Side-chain swaps in a nanobody modelled against an Actinokineospora AMED_5909 family protein

The surface covered by the binder combined a lysine-rich stretch near the target's N-terminus with a helical face of mixed hydrophobic and charged residues. The target was an AMED_5909 family protein from Actinokineospora, possibly a single domain of it, and the binder was a 122-residue nanobody. All structures and binding outcomes here were computed, not measured.

Target sequence: MKKVKEPRTLAEAHELLSPLCPGQDRPLAERLAFYRRSVQVYERIAEIDRAHHHEALYWVGRERAKAEEIEGRIRQQREVSGRVDSAG

Starting nanobody: QVQLVESGGGLVQAGGSLRLSCAASGSGFTILNMGWYRQAPGKQRELVAVISRSGFTLYADSVEGRSTISSDNAKNTVYLQLSSLKPEDTAVYYCNARATSKSNPSRVYSYWGQGTQVTVSS

Co-folded model of the target and the binder:
């Protein structure tokens, strides 16, 4: 019988998050939610997995950059929609 | 192929609790994690909770503190205990499994149940 537990090492976080990553064909909002949550997980790992502190911070940066890219795409879609609505 | 069968949904009053179950069956695959997603009318499907093969968990912010995901590996079954239910939790809840085939272990496939309705009345 397995107990429910939070990941406490970088490897454990990878086991949890890697299979969950949505494909690029998924809605931007779904992808953004995943990367924002992934940042939270790796931020906690950086605090508690002392042997892998800097590696965990690298993953925080990587996942945050992906979230920011998706946020930018969402803003661009809104700007295009606003321009079309204004012209119509 | 992995087949998923959900149960445990229903109608409950706000503040109440439900336990959802999902039994997995099939061969030729290694299950990497199982979890629950939900979809309310007019909204996109969202993650609720997931448990990895080794027992590590992740919860959506909206249910953290009000939900517990667990597994019984002997039965190939995962459970989602929902408590302090709110009308906003009304949705169809889908069981999900992420798995690799034994013939292609580098590709992750996603399998879904048919869903079970949870309705929370105020």
């Amino acid at each position: 019988m397995k107990k429910v537990k939070e990941p406490r090492t970088l490897a454990e976080a990878h086991e949890l998050l890697s299979p969950l990553c949505p494909g690029q064909d998924r809605p931007l909002a779904e992808r953004l939610a995943f990367y924002r949550r992934s940042v939270q997980v790796y931020e906690r790992i950086a605090e508690i997995d002392r042997a892998h502190h800097h590696e965990a911070l690298y993953w925080v940066g990587r996942e945050r950059a992906k979230a920011e890219e998706i946020e930018g795409r969402i803003r661009q879609q809104r700007e295009v929609s606003g321009r079309v609505d204004s012209a119509g | 192929q992995v087949q998923l069968v959900e149960s445990g949904g229903g109608l409950v009053q706000a503040g109440g609790s439900l336990r959802l179950s999902c039994a997995a069956s099939g061969s030729g695959f290694t299950i990497l994690n199982m979890g629950w997603y939900r979809q309310a009318p007019g909204k996109q499907r969202e993650l609720v909770a997931v448990i990895s093969r080794s027992g590590f968990t992740l919860y959506a912010d909206s249910v953290e503190g009000r939900s517990t995901i667990s597994s019984d590996n002997a039965k190939n079954t995962v459970y989602l205990q929902l408590s302090s239910l709110k009308p906003e939790d009304t949705a169809v809840y889908y069981c999900n499994a992420r798995a690799t085939s034994k013939s292609n272990p580098s590709r992750v496939y996603s399998y879904w149940g048919q869903g079970t309705q949870v309705t929370v009345s105020s």

Residues are numbered sequentially along each chain, not by an antibody scheme. Each round applied swaps to the reference, meaning the best binder up to that point, and compared the variant with it.

Round 1 introduced G55M+F56L+R98G. In CDR2, G55 had grazed target K3 and K5, and F56 had rested on target K5, P7, E12 and E15. In CDR3, R98 had covered target P19 and L20 and hydrogen-bonded to the P19 backbone. Bearing these swaps, the binder was predicted to bind more strongly, and it became the reference. M55 lay against target K2 and V4 and formed a backbone-to-backbone hydrogen bond with K5, while L56 added target L16 to its neighbours. Binder D61 gained a hydrogen bond to target Q40, although G98 made no steady contact and binder S52 lost its contacts. Anchoring the target's N-terminal stretch may have outweighed these losses.

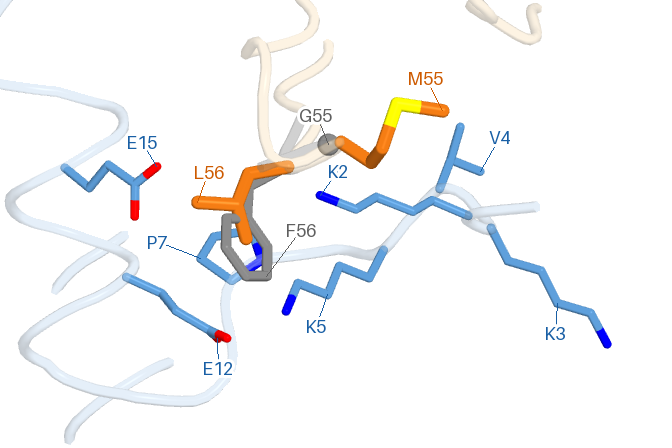
F56L and G55M near target K2, V4, K5, P7, E12 and E15, with old side chains gray, new ones orange and target residues blue. Only one of the repeated predictions is pictured each time, with dashes for its possible hydrogen bonds; the text counts only contacts that most of the models share.

Round 2 applied N33A+L58T. N33, in CDR1, had only brushed target P19 and L20, and L58, in CDR2, had leaned on target L16 and R37. The pair left the nanobody a stronger predicted binder and was carried forward. A33 settled onto P19 and L20, while T58 kept the leucine's partners, added target V41 and hydrogen-bonded to R37. Binder Y37, L47 and V50 gained contact with target E30, R37 and L16, respectively. The smaller side chains probably allowed closer seating, though their contributions were not separated.

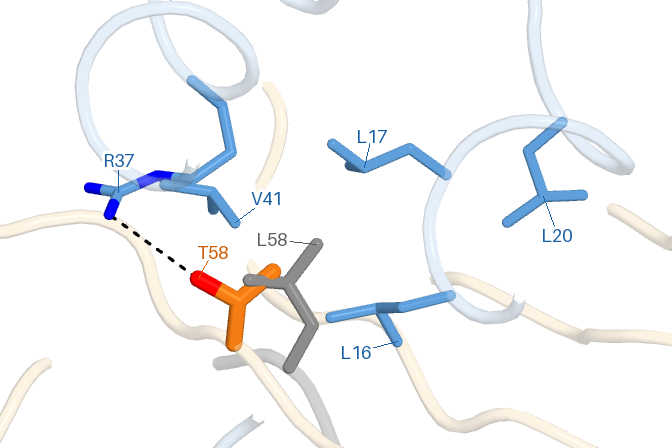
L58T beside target L16, R37 and V41.

Round 3 tested M55G+T58L+K102R. M55 had held target K2, V4 and K5, T58 had touched target L16, R37 and V41, and K102 in CDR3 had no steady partner. For this binder, predicted association was strongly disfavored relative to the reference. G55 lost the packing and the backbone bond, L58 lacked the hydrogen bond to R37, and R102 remained unengaged. Undoing those CDR2 interactions was the likely cost.

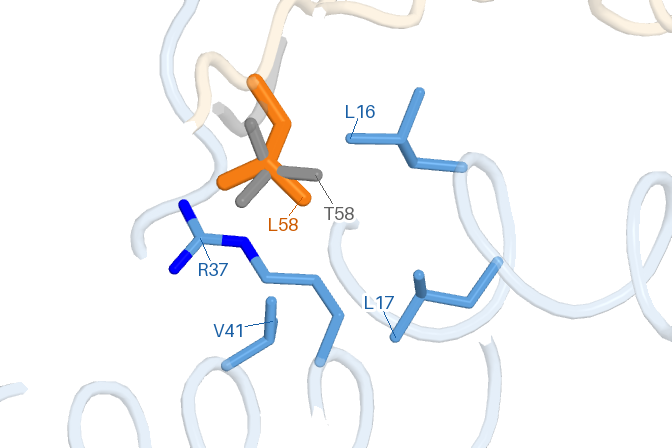
T58L beside target L16, R37 and V41.

Round 4 examined R53Y+T57W in CDR2. R53 had skimmed target E15, and T57 had touched target V4 and hydrogen-bonded to the K5 backbone. With these swaps, the binder was predicted to bind much less strongly. W57 kept those bonds and spread onto target K5 and E6, but Y53 found no partner, and binder S52 and S54 each lost a hydrogen bond to E15. The bulky rings may have disturbed the loop's fit around that glutamate.

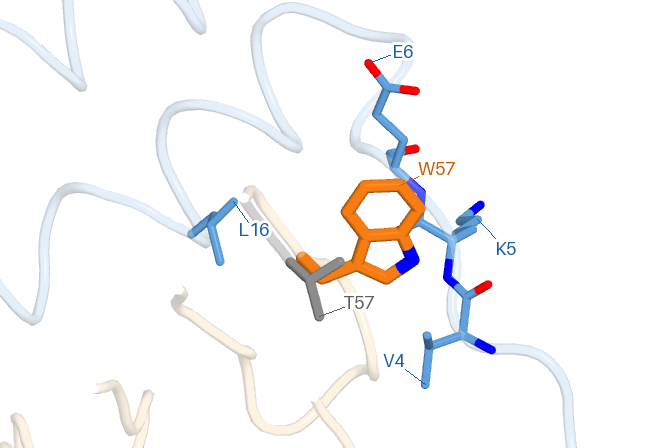
T57W beside target V4, K5 and E6.

Round 5 combined L56G+G98L. L56 had sat among target P7, E12, E15 and L16, while G98 had lain at the edge of target P19 and L20. The swaps left a far weaker predicted binder. The variant could not be placed reliably, so its contacts were unknown. Emptying position 56 and crowding position 98 were both plausible causes.

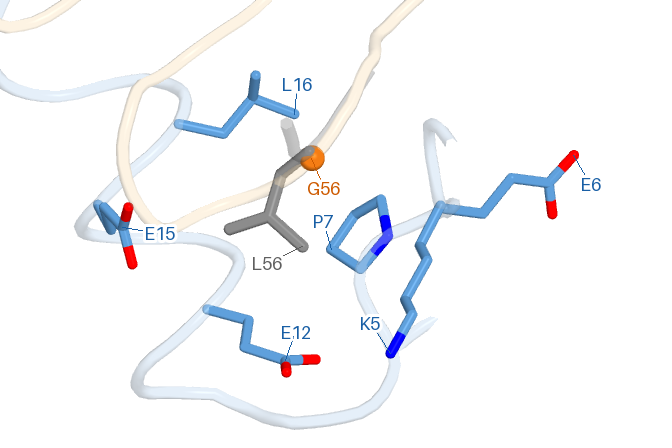
L56G overlaid on the reference pose, near target P7, E12, E15 and L16.

Round 6 introduced L32V+A33V+M55D. In CDR1, L32 had contacted target P19, and A33 both P19 and L20; M55 had lain along target K2 and V4. Computed association for this variant was heavily disfavored against the reference. Both valines retained their partners, whereas D55 kept only the backbone bond to target K5, and binder S52 lost hold of target E15. Despite the nearby lysines, a short acidic side chain appeared to be a poor substitute for methionine's nonpolar reach.

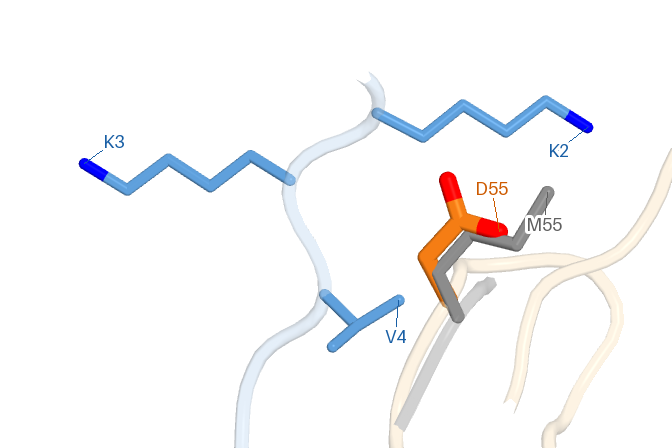
M55D beside target K2, K3 and V4.

Round 7 applied S54G+L56S+T58M. S54 had hydrogen-bonded to target E15, L56 had filled the space between target P7 and L16, and T58 had bonded to target R37. Carrying these swaps, the binder was expected to bind much more weakly. G54 scarcely reached E15, S56 retained only P7, and M58 reached target L17 but lost V41 and the hydrogen bond. The loss probably reflected weakening at several points along CDR2.

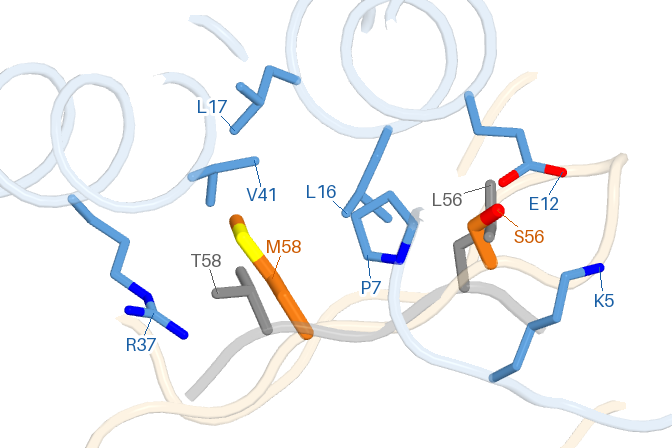
L56S and T58M among target P7, E12, L16, L17, R37 and V41.

Round 8 tested T57N+G98S. T57 had engaged target V4 and the K5 backbone, and G98 had made marginal contact with target P19 and L20. These swaps made the nanobody a far weaker binder in the prediction. No dependable pose emerged to explain why, although asparagine lacks the branched shape that threonine had set against V4.

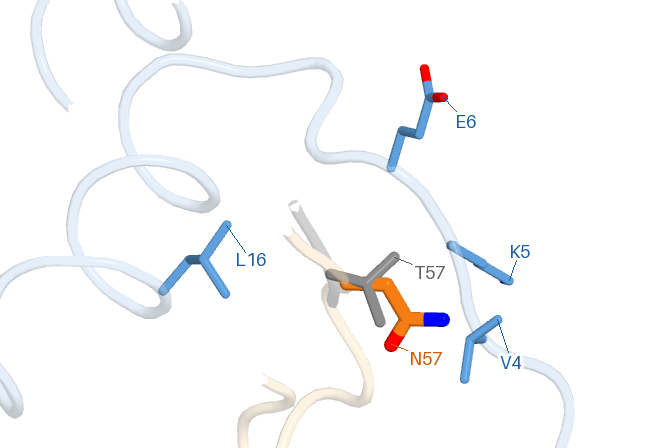
T57N overlaid on the reference pose, near target V4, K5 and E6.

Round 9 examined A33S+N96Q. A33 had rested on target P19 and L20, and N96 in CDR3 had just reached L20. For the resulting binder, modelled association was much less favorable than for the reference. S33 made only slight contact, Q96 made no steady contact, and binder V50 and S52 came off target L16. A hydroxyl at 33 may have suited the nonpolar patch less well than a plain methyl group.

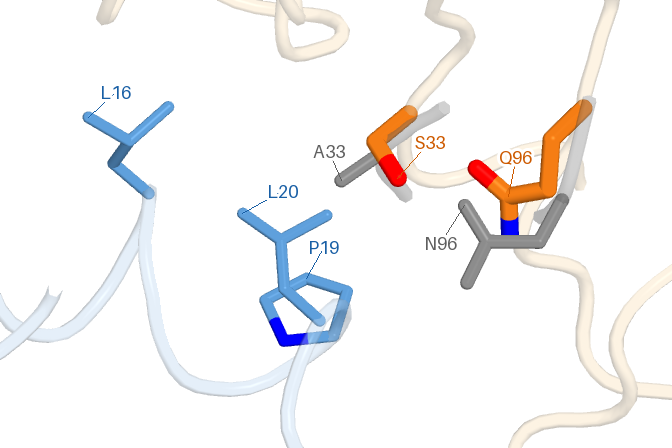
A33S and N96Q near target L16, P19 and L20.

Round 10 combined T58S+G98K. T58 had contacted target L16, R37 and V41, and G98 had bordered target P19 and L20. Bearing this pair, the binder was predicted to bind far less strongly. S58 only grazed the threonine's partners, and K98 lay on L20 while binder A33 lost P19. A new salt bridge from binder E64 to target R44 did not compensate. Threonine's methyl group may have mattered alongside its hydroxyl, and lysine may have crowded A33.

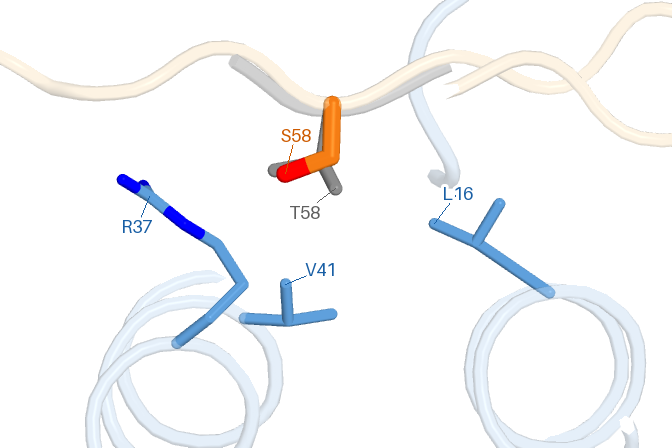
T58S beside target L16, R37 and V41.

Round 11 introduced G35I+Y59D. G35 in CDR1 had lightly touched target L20, and the backbone of Y59 in CDR2 had hydrogen-bonded to target R37. The swaps left a much weaker predicted binder. The pose shifted, with I35 against target P19 and L20, binder A33 off L20, and D59 without a steady partner. Isoleucine may have acted as a wedge where glycine had allowed close approach.

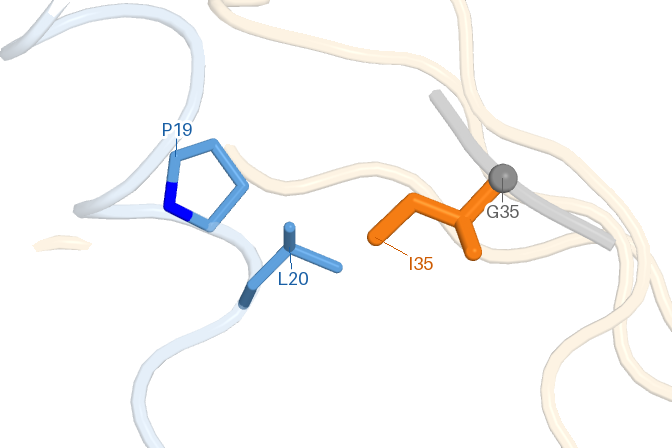
G35I near target P19 and L20, with the earlier binder overlaid on the new pose.

Round 12 applied A33S+T58R. A33 had covered target P19 and L20, and T58 had hydrogen-bonded to target R37. Predicted association for this binder was strongly disfavored relative to the reference. Its placement was too uncertain to read contacts from, but arginine would have brought both bulk and a like charge next to R37.

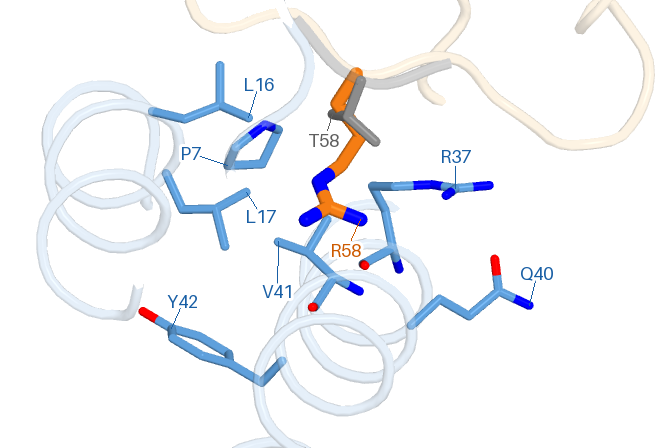
T58R overlaid on the reference pose, near target L16, R37, Q40 and V41.

Round 13 tested S52H+T57L+T58E. S52 had hydrogen-bonded to target E15 and touched L16, T57 had adjoined target V4 and K5, and T58 had adjoined target L16, R37 and V41. With all three swaps, the binder was computed to bind much less strongly. No reliable pose was found. Each new side chain was larger, and crowding may have outweighed any attraction between E58 and R37.

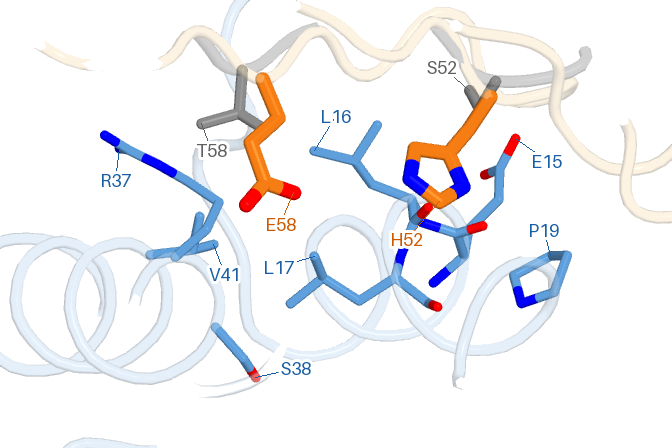
T58E and S52H overlaid on the reference pose, near target E15, L16, R37 and V41.

Round 14 examined S52K+L56A+T57A. S52 had engaged target E15 and L16, L56 target P7, E12, E15 and L16, and T57 target V4 and K5. The combination left a far weaker predicted binder. Its position on the target remained unresolved. The alanines removed packing surface, and lysine may have been too long for the serine's site despite its complementary charge.

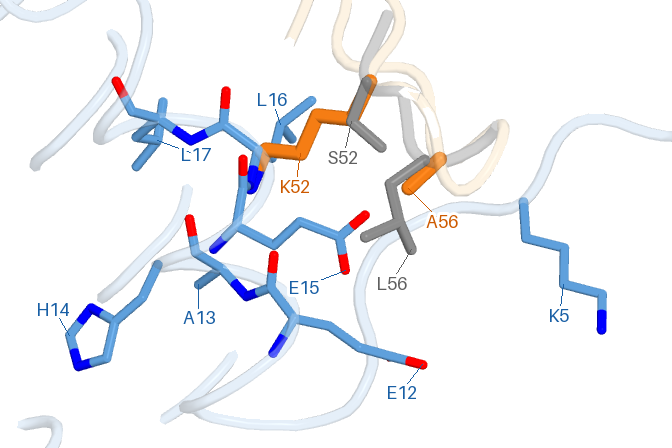
L56A and S52K overlaid on the reference pose, near target K5, E12, E15 and L16.

Round 15 combined A33N+T58M. A33 had sat on target P19 and L20, and T58 on target L16, R37 and V41. For this variant, predicted association was disfavored relative to the reference, though less severely than in the preceding round. N33 made only glancing contact, and M58 again traded V41 and the R37 hydrogen bond for target L17. Binder Y37, L47 and V50 lost the contacts gained in round 2, supporting the idea that compact residues at 33 and 58 allowed closer seating.

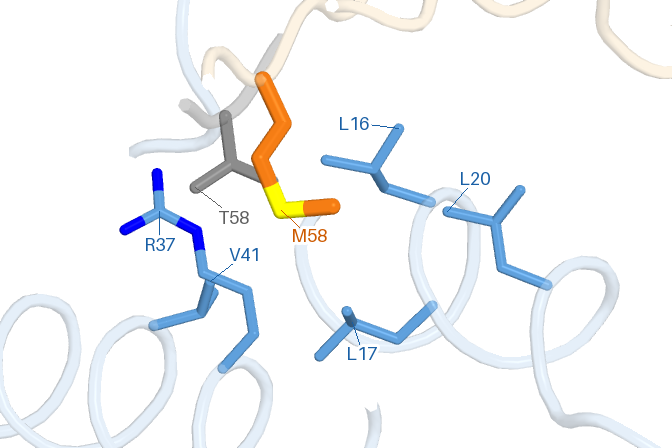
T58M beside target L16, L17, R37 and V41.

Round 16 introduced L32S+G98V+V108I. L32 and the CDR3 residue V108 had both pressed on target P19, with G98 at the margin of P19 and L20. Bearing these swaps, the binder was predicted to bind much less strongly. The model gave no trustworthy pose, so the cause was unclear, but all three swaps altered the surface surrounding P19.

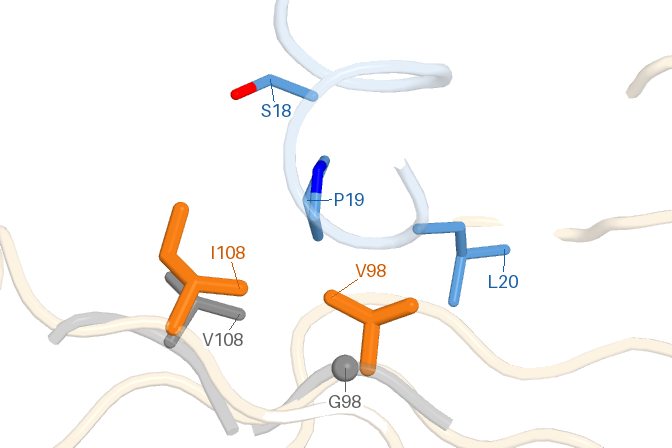
V108I and G98V overlaid on the reference pose, near target S18, P19 and L20.

Round 17 applied L56F+T57V. L56 had contacted target P7, E12, E15 and L16, and T57 had touched target V4 and bonded to the K5 backbone through both its own backbone and its hydroxyl. The pair left the nanobody a stronger predicted binder, and it became the reference. F56 kept the leucine's partners and added K5, while V57 retained V4 and the backbone-to-backbone bond. The ring probably filled its site more fully, and valine preserved threonine's shape without the hydroxyl, though neither swap was tested alone.

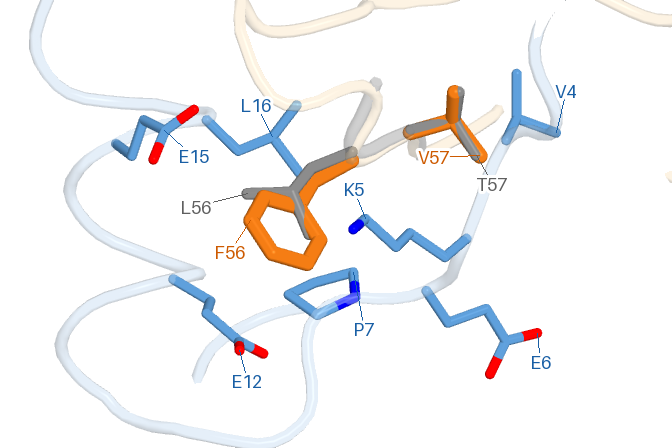
L56F and T57V among target V4, K5, P7, E12, E15 and L16.

The round 17 design was the best overall, with a confidently modelled interface and far stronger predicted binding than the start. It carried N33A+G55M+T57V+L58T+R98G, with position 56 back at its original phenylalanine.

Final nanobody: QVQLVESGGGLVQAGGSLRLSCAASGSGFTILAMGWYRQAPGKQRELVAVISRSMFVTYADSVEGRSTISSDNAKNTVYLQLSSLKPEDTAVYYCNAGATSKSNPSRVYSYWGQGTQVTVSS

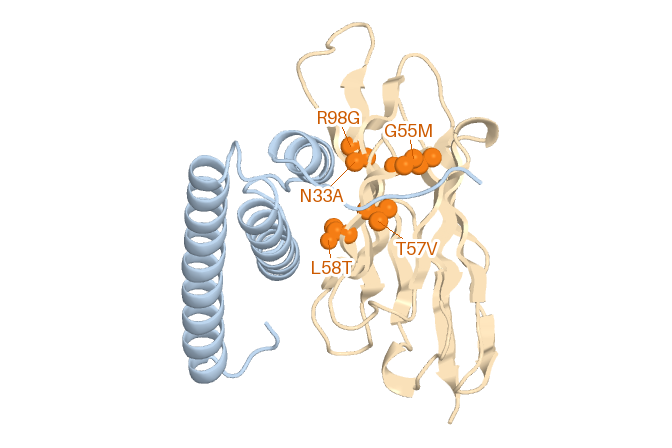
The final complex, with the target pale blue, the binder pale orange and side chains that differ from the start as orange spheres.

Because swaps always came in groups, preferences at single positions remain inferences. The predictions favored an interface carried mainly by CDR2, with binder residues 55 and 57 pairing with the backbone of target K5. They favored a long nonpolar side chain at 55, a large hydrophobic one at 56 between target P7 and L16, and a compact branched one at 57 against target V4. Serines at 52 and 54 supplied hydrogen bonds to target E15. Threonine at 58 combined packing on target L16 and V41 with a hydrogen bond to R37, which binder Y59 and D61 also held.

Over target P19 and L20, the predictions favored a close nonpolar fit, with L32, A33 and V108 making contact and glycines at 35 and 98 leaving room. They argued against small residues at 56, polar ones at 33, added bulk at 35, 52, 57, 58 or 98, and charged side chains placed merely because an opposite charge lay nearby.